# Fitting a nanobody to a DUF3572 family protein

A lone tryptophan stands out in the mostly helical binding site of this target, a DUF3572 family protein from Martelella. The binder is a nanobody, numbered sequentially along its chain. All structures and outcomes here come from computational prediction, with nothing measured in a lab.

Target: MQHFQKETEKTAPDEDLAIAILVWLSNEPDMLNRFCALSGVEAGQLRALTEDPGFERAMIGFIAGHEPTLMAFCNDNGIAPETISRAWQKLEYGEGSGR

Starting nanobody: QVQLVESGGGLVQAGGSLRLSCTASGYISILFIMAWYRQAPGKERELVAAINIFGRTNYADSVKGRFTISRDNTKNTVSLQMDSLKPEDTAVYYCNAKRNSGSSDDFADFWGQGTQVTVSS

Here is the predicted structure of the unmutated complex.
Amino acid sequence: MQHFQKETEKTAPDEDLAIAILVWLSNEPDMLNRFCALSGVEAGQLRALTEDPGFERAMIGFIAGHEPTLMAFCNDNGIAPETISRAWQKLEYGEGSGR
Amino acid sequence: QVQLVESGGGLVQAGGSLRLSCTASGYISILFIMAWYRQAPGKERELVAAINIFGRTNYADSVKGRFTISRDNTKNTVSLQMDSLKPEDTAVYYCNAKRNSGSSDDFADFWGQGTQVTVSS
């Protein structure tokens, strides 16, 4: 098993984080309602969002933009809030890295 | 504290075109929905068009086929291209944006000051 890391926090690619957020929302009716009200997306169309080019940005931005939601997601999923902050910063500046 | 600044309003003849623009400035977080509303004298403010972060649009029936909303992800700008303008389109047009509120249960809802559009017959 992966004992290699001394870092205690989970690290995940942005796509994996976005999917984890979507799955979490599907099991959290109040948070799902909040997302749908904010984004204008219908609950029945949630799975289709994974194919949208803005999917990662929307999911991570939704969590990062509201501290109670961020903490609830992180606590429920064992993810350090700093992981979300790094993912958001990367998406805000783009994935090209070449800037 | 997001500030919305509209531009592009004015006086135009019926059948003409105008392009409204609205740019968000200040602390920039994700703006999940950006929209244009309008209010004519003696009328309630009404939604004209909205565009979500995925680029999906919603239009009032009265403007479908004549107005096109778009957003520029790199500039945090929403635009409303208004074609085939009619005197009934005369109103103050307001830019609106929504985001998560940081720490409260409510959404943060931001409004521009409005820009006058006047369509002469």

Each variant adds one nanobody mutation to the incumbent, the best design so far, and is compared with it. A mutation is carried forward only when its variant becomes the incumbent.

## CDR3 and CDR1

What does G102->Q do in CDR3?

Prediction: Predicted binding is essentially unchanged. Glycine forms backbone-to-backbone hydrogen bonds with target G65 and E67. Glutamine keeps only the E67 bond, suggesting that the other is dispensable.

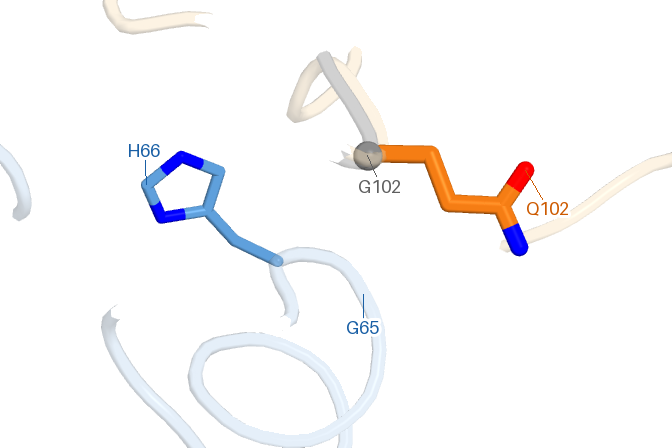
G102->Q near target G65 and H66, with the old side chain gray, the new one orange and target residues blue. These views use one predicted model apiece and draw its polar contacts as dashes; a bond that most other predictions lack is treated as absent in the text.

How does N100->M fare in the same loop?

Prediction: Predicted affinity decreases. Asparagine hydrogen-bonds to target R34 and the F62 backbone while resting against L38, F62, G65 and H66. Methionine has no reliable modelled placement, and the missing amide may be the cause.

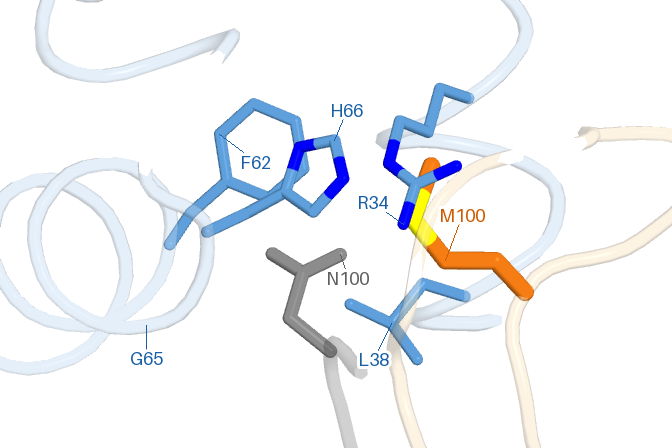
N100->M overlaid on the earlier pose, near target R34, F62 and H66.

What follows from I33->Y in CDR1?

Prediction: Predicted affinity stays about level. Isoleucine lies against target L38 and S39, whereas tyrosine only grazes L38, so that packing seems to matter little.

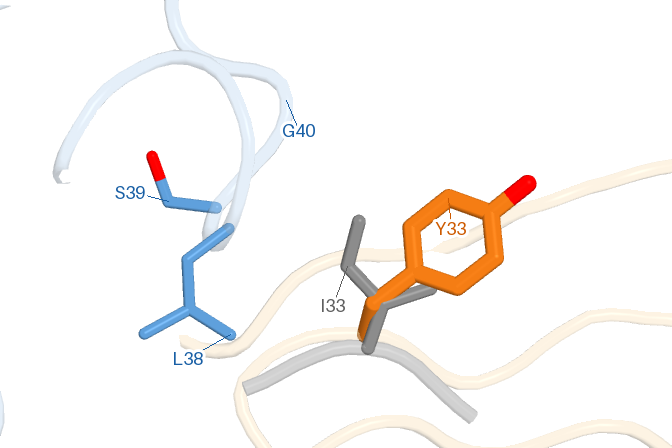
I33->Y beside target L38, S39 and G40.

What about D106->E in CDR3?

Prediction: The variant is a comparable predicted binder. Glutamate keeps the negative charge and adds length, but like aspartate it hardly reaches target R34.

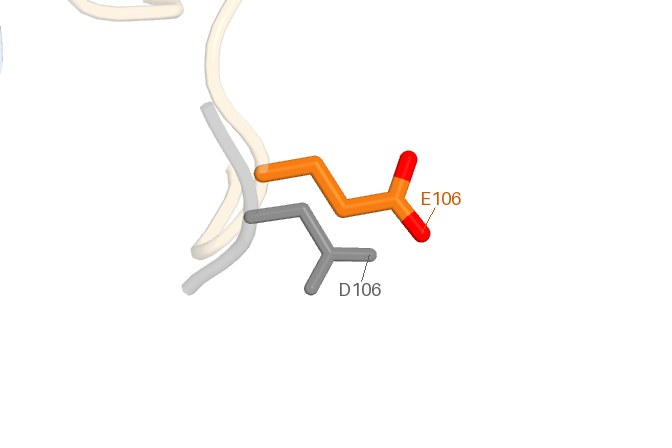
D106->E, with no target residue close enough to draw.

How does F107->L affect CDR3?

Prediction: Predicted binding is reduced. Phenylalanine covers target R34, A37 and L38. Leucine's placement is uncertain; though hydrophobic, it may cover this patch less well than a flat ring.

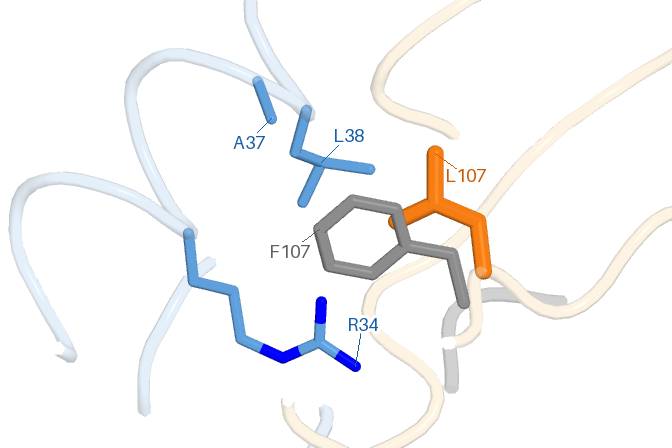
F107->L beside target R34, A37 and L38.

And F107->Y?

Prediction: This is a poorer predicted binder. Tyrosine retains the ring that meets target R34, A37 and L38, yet cannot be placed with confidence. Its hydroxyl may be hard to accommodate.

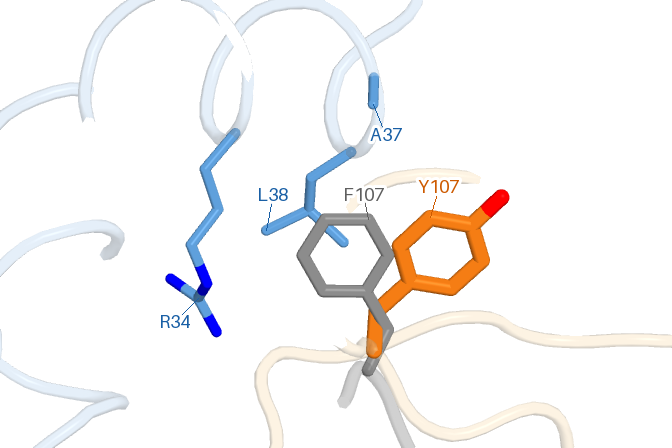
F107->Y beside target R34, A37 and L38.

## Contacts across the three loops

What does R56->N do in CDR2?

Prediction: Predicted binding is about the same. Arginine's salt bridge to target D52 disappears and asparagine finds no lasting partner, while nanobody K98 gains contact with target L38. The bridge may be dispensable, or its loss offset.

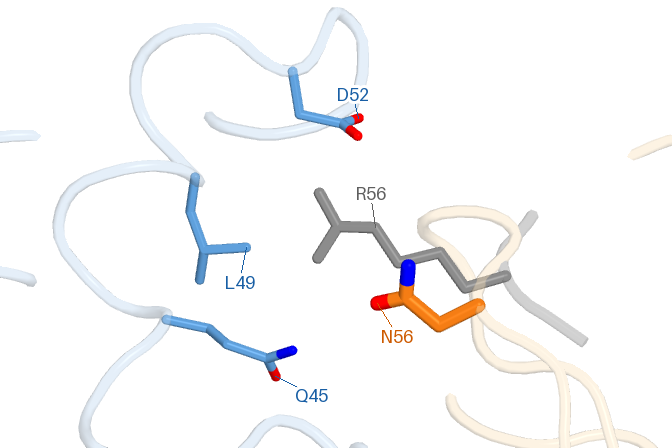
R56->N near target Q45, L49 and D52.

How does I33->V fare in CDR1?

Prediction: Predicted affinity holds roughly steady. Valine is a carbon smaller, and whether it keeps isoleucine's contacts with target L38 and S39 is unresolved, so contacts cannot explain the result.

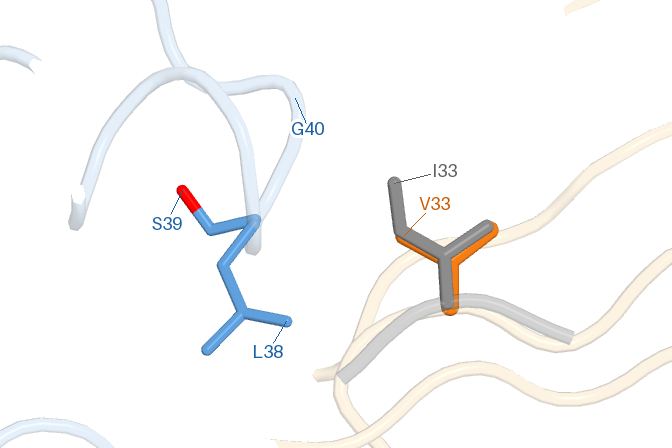
I33->V beside target L38, S39 and G40.

What happens with F54->R in CDR2?

Prediction: Predicted affinity decreases. Phenylalanine nestles among target V41, L49, D52, G54 and A58. Arginine has no dependable pose, and its charge probably suits this largely nonpolar pocket poorly, despite the nearby aspartate.

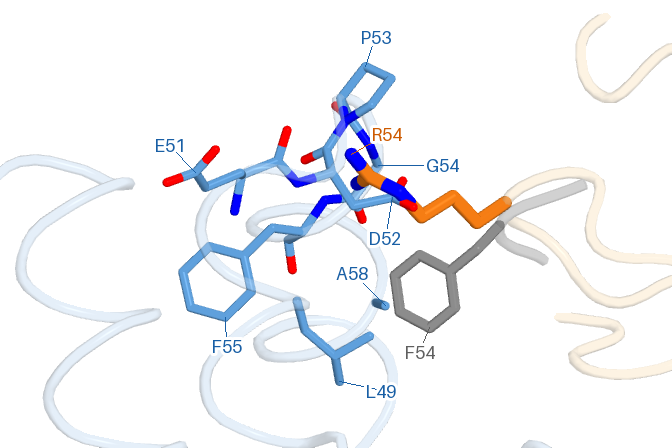
F54->R overlaid on the earlier pose, near target L49, D52, F55 and A58.

What about N100->L in CDR3?

Prediction: Predicted binding is reduced. Leucine, whose position is uncertain, is close to asparagine in size, but its side chain cannot hydrogen-bond to target R34 or the F62 backbone. As with methionine, lost polarity is the likely cost.

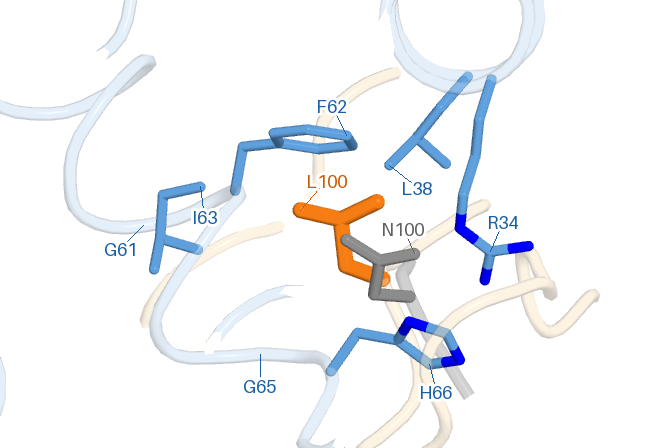
N100->L overlaid on the earlier pose, near target R34, L38 and F62.

What does I30->A do in CDR1?

Prediction: Predicted affinity increases, and this variant becomes the incumbent. Isoleucine touches target R57, G61 and W88, while alanine keeps only the tryptophan. Less bulk may let the loop settle more comfortably.

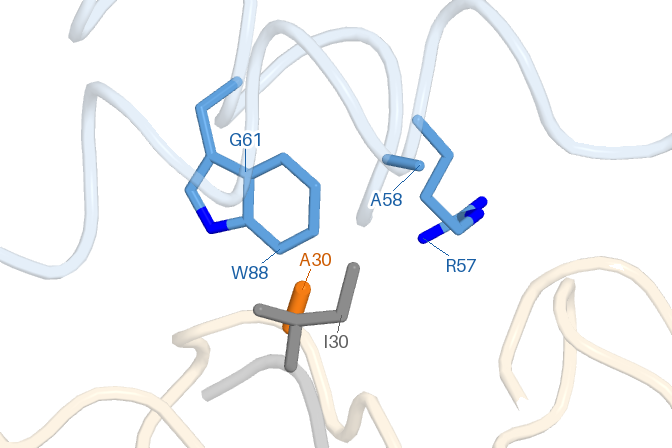
I30->A near target R57, G61 and W88.

How does F54->G fare in CDR2?

Prediction: The variant is a far poorer predicted binder. In the incumbent, the ring contacts target F35, V41, L49, D52 and A58. Glycine yields no trustworthy placement and, lacking a side chain, presumably leaves the pocket empty.

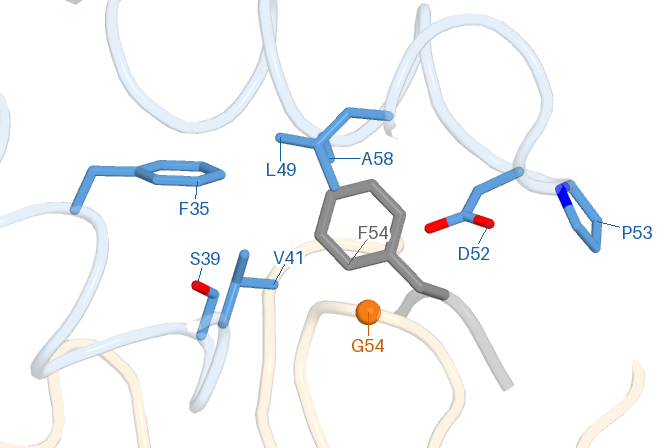
F54->G overlaid on the earlier pose, near target F35, V41, L49 and A58.

What follows from N100->Q in CDR3?

Prediction: Predicted binding is improved, and the mutation joins I30->A in the incumbent. Glutamine keeps the hydrogen bonds to target R34 and the F62 backbone, adds one to the G61 backbone, and leans on F62 in place of H66. The same amide with longer reach seems to fit better. Elsewhere, nanobody Y27 meets target E92, nanobody F54 meets target F55, and nanobody D105 hydrogen-bonds to target H66.

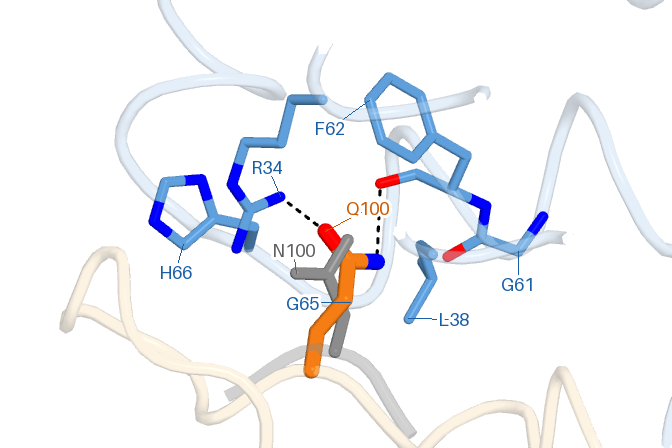
N100->Q among target R34, G61, F62 and H66.

## The phenylalanines of CDR1 and CDR2

What does F32->V do in CDR1?

Prediction: Predicted affinity decreases sharply. Phenylalanine spans target L38, S39, A58, G61 and F62, whereas valine reaches only L38. The interface appears to shift around the gap: nanobody L31 meets target G61 and W88, and nanobody I33 gains a backbone hydrogen bond with target L38. Meanwhile nanobody Y27, N52 and F54 lose contacts with target E92, S39 and F35, respectively.

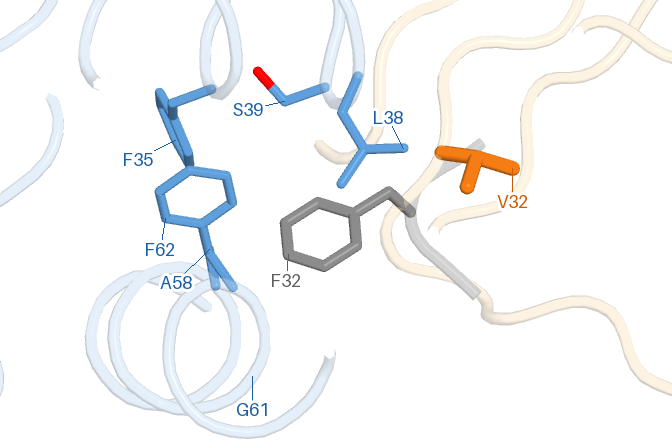
F32->V among target L38, S39, A58, G61 and F62.

How does F54->Y affect CDR2?

Prediction: Predicted binding is greatly reduced. Phenylalanine sits among target F35, V41, L49, D52, G54, F55 and A58. Tyrosine's placement is unresolved, but its hydroxyl may crowd the pocket or be buried without a partner.

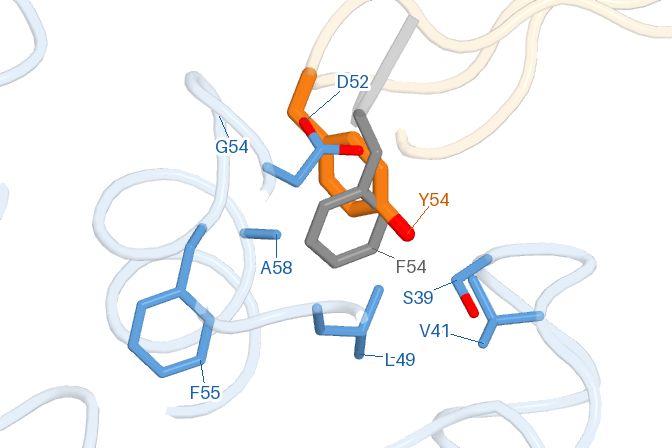
F54->Y among target V41, L49, F55 and A58.

What about F32->N in CDR1?

Prediction: This is a much poorer predicted binder. Asparagine cannot be positioned reliably, and a small polar group is unlikely to replace a ring reaching from target L38 across to F62.

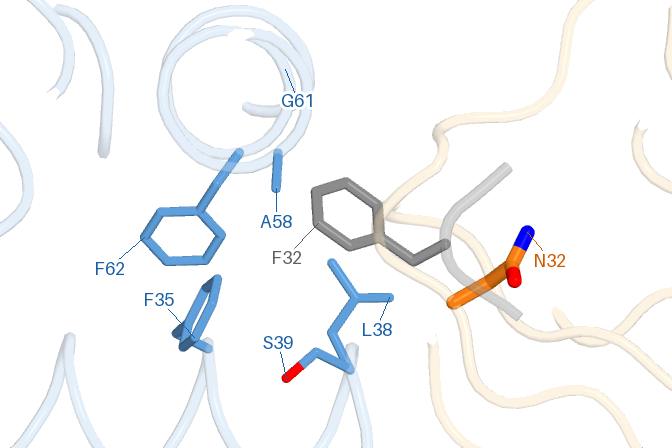
F32->N among target L38, S39, A58 and F62.

## Around target L38 and G65

What happens with R99->G in CDR3?

Prediction: Predicted affinity increases greatly, making this variant the incumbent. Both residues merely brush target L38, and nanobody Q100 loses its packing against target F62, so contacts do not explain the gain. Removing a bulky, charged side chain might let the loop adopt a more suitable shape.

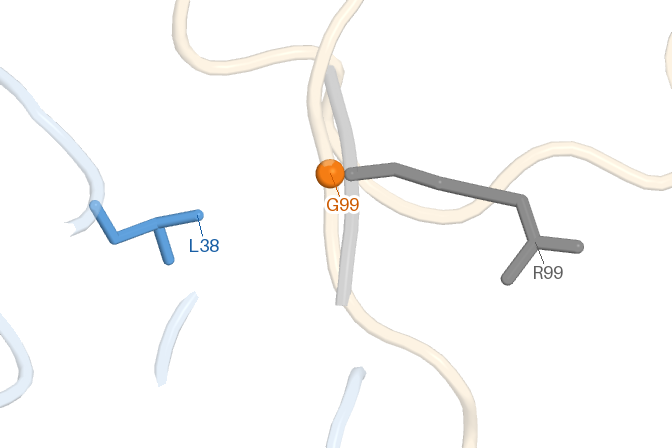
R99->G near target L38.

How does F107->M fare in the same loop?

Prediction: Predicted binding is reduced. Of the ring's contacts with target R34, A37 and L38, flexible methionine keeps only L38. Nanobody D105 also loses its backbone hydrogen bond to target R34, although nanobody Q100 regains packing against target F62. The ring may help hold the target's arginine in place.

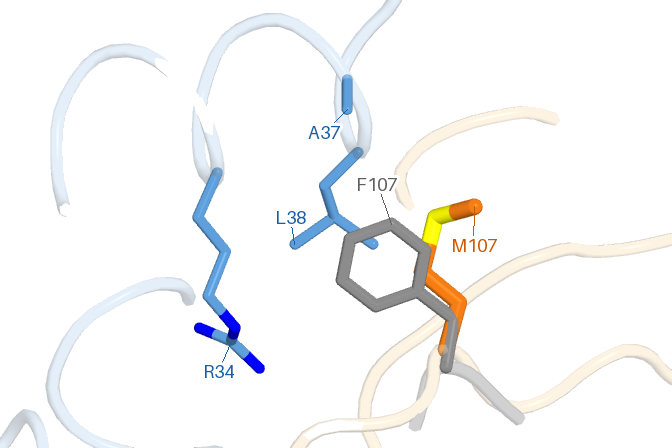
F107->M beside target R34, A37 and L38.

What does S29->N do in CDR1?

Prediction: Predicted binding is effectively unchanged. Serine skims target G65 and W88, and the larger asparagine rests against G65 without evident benefit.

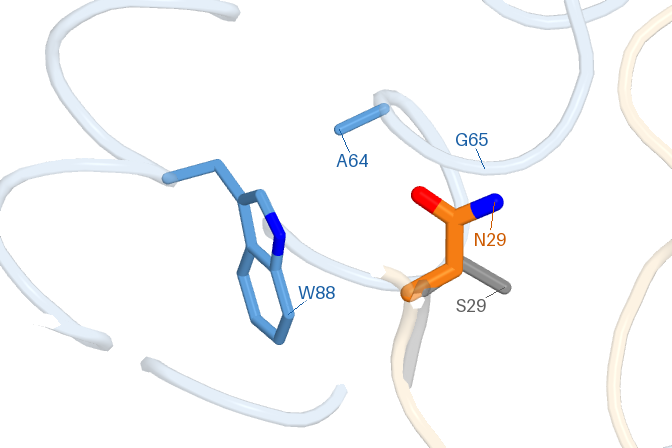
S29->N near target A64, G65 and W88.

## The whole interface

The best design carries I30->A, R99->G and N100->Q. It is a far better predicted binder than the starting nanobody, and its interface is modelled with confidence.

Final nanobody: QVQLVESGGGLVQAGGSLRLSCTASGYISALFIMAWYRQAPGKERELVAAINIFGRTNYADSVKGRFTISRDNTKNTVSLQMDSLKPEDTAVYYCNAKGQSGSSDDFADFWGQGTQVTVSS

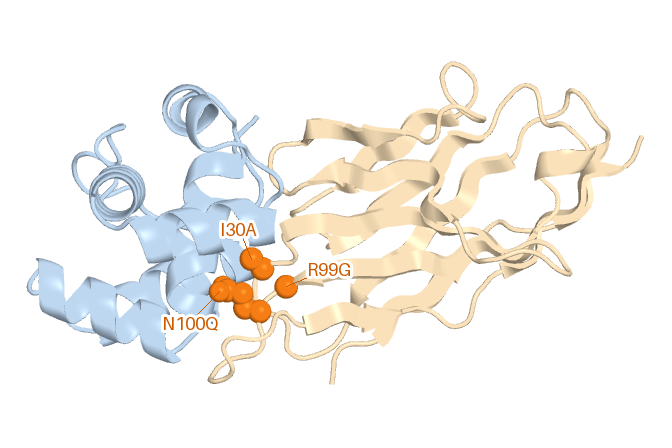
The final complex, with the target pale blue, the nanobody pale orange and side chains that differ from the start as orange spheres.

The predictions favor a binder built on three phenylalanines: F32 between target L38 and F62, F54 in the pocket lined by target F35, V41, L49 and F55, and F107 over target R34, A37 and L38. At binder position 100 they favor an amide, preferably glutamine, which reaches target R34 and the backbone of G61 and F62. They also prefer small residues at two binder positions: alanine at 30, beside target W88, and glycine at 99.

Binder positions 29, 33, 56, 102 and 106 tolerate the mutations tried. The changes to avoid, as predicted, are leucine or methionine in place of the amide at 100, smaller or charged replacements for the phenylalanines, and even tyrosine's added hydroxyl at 54 or 107.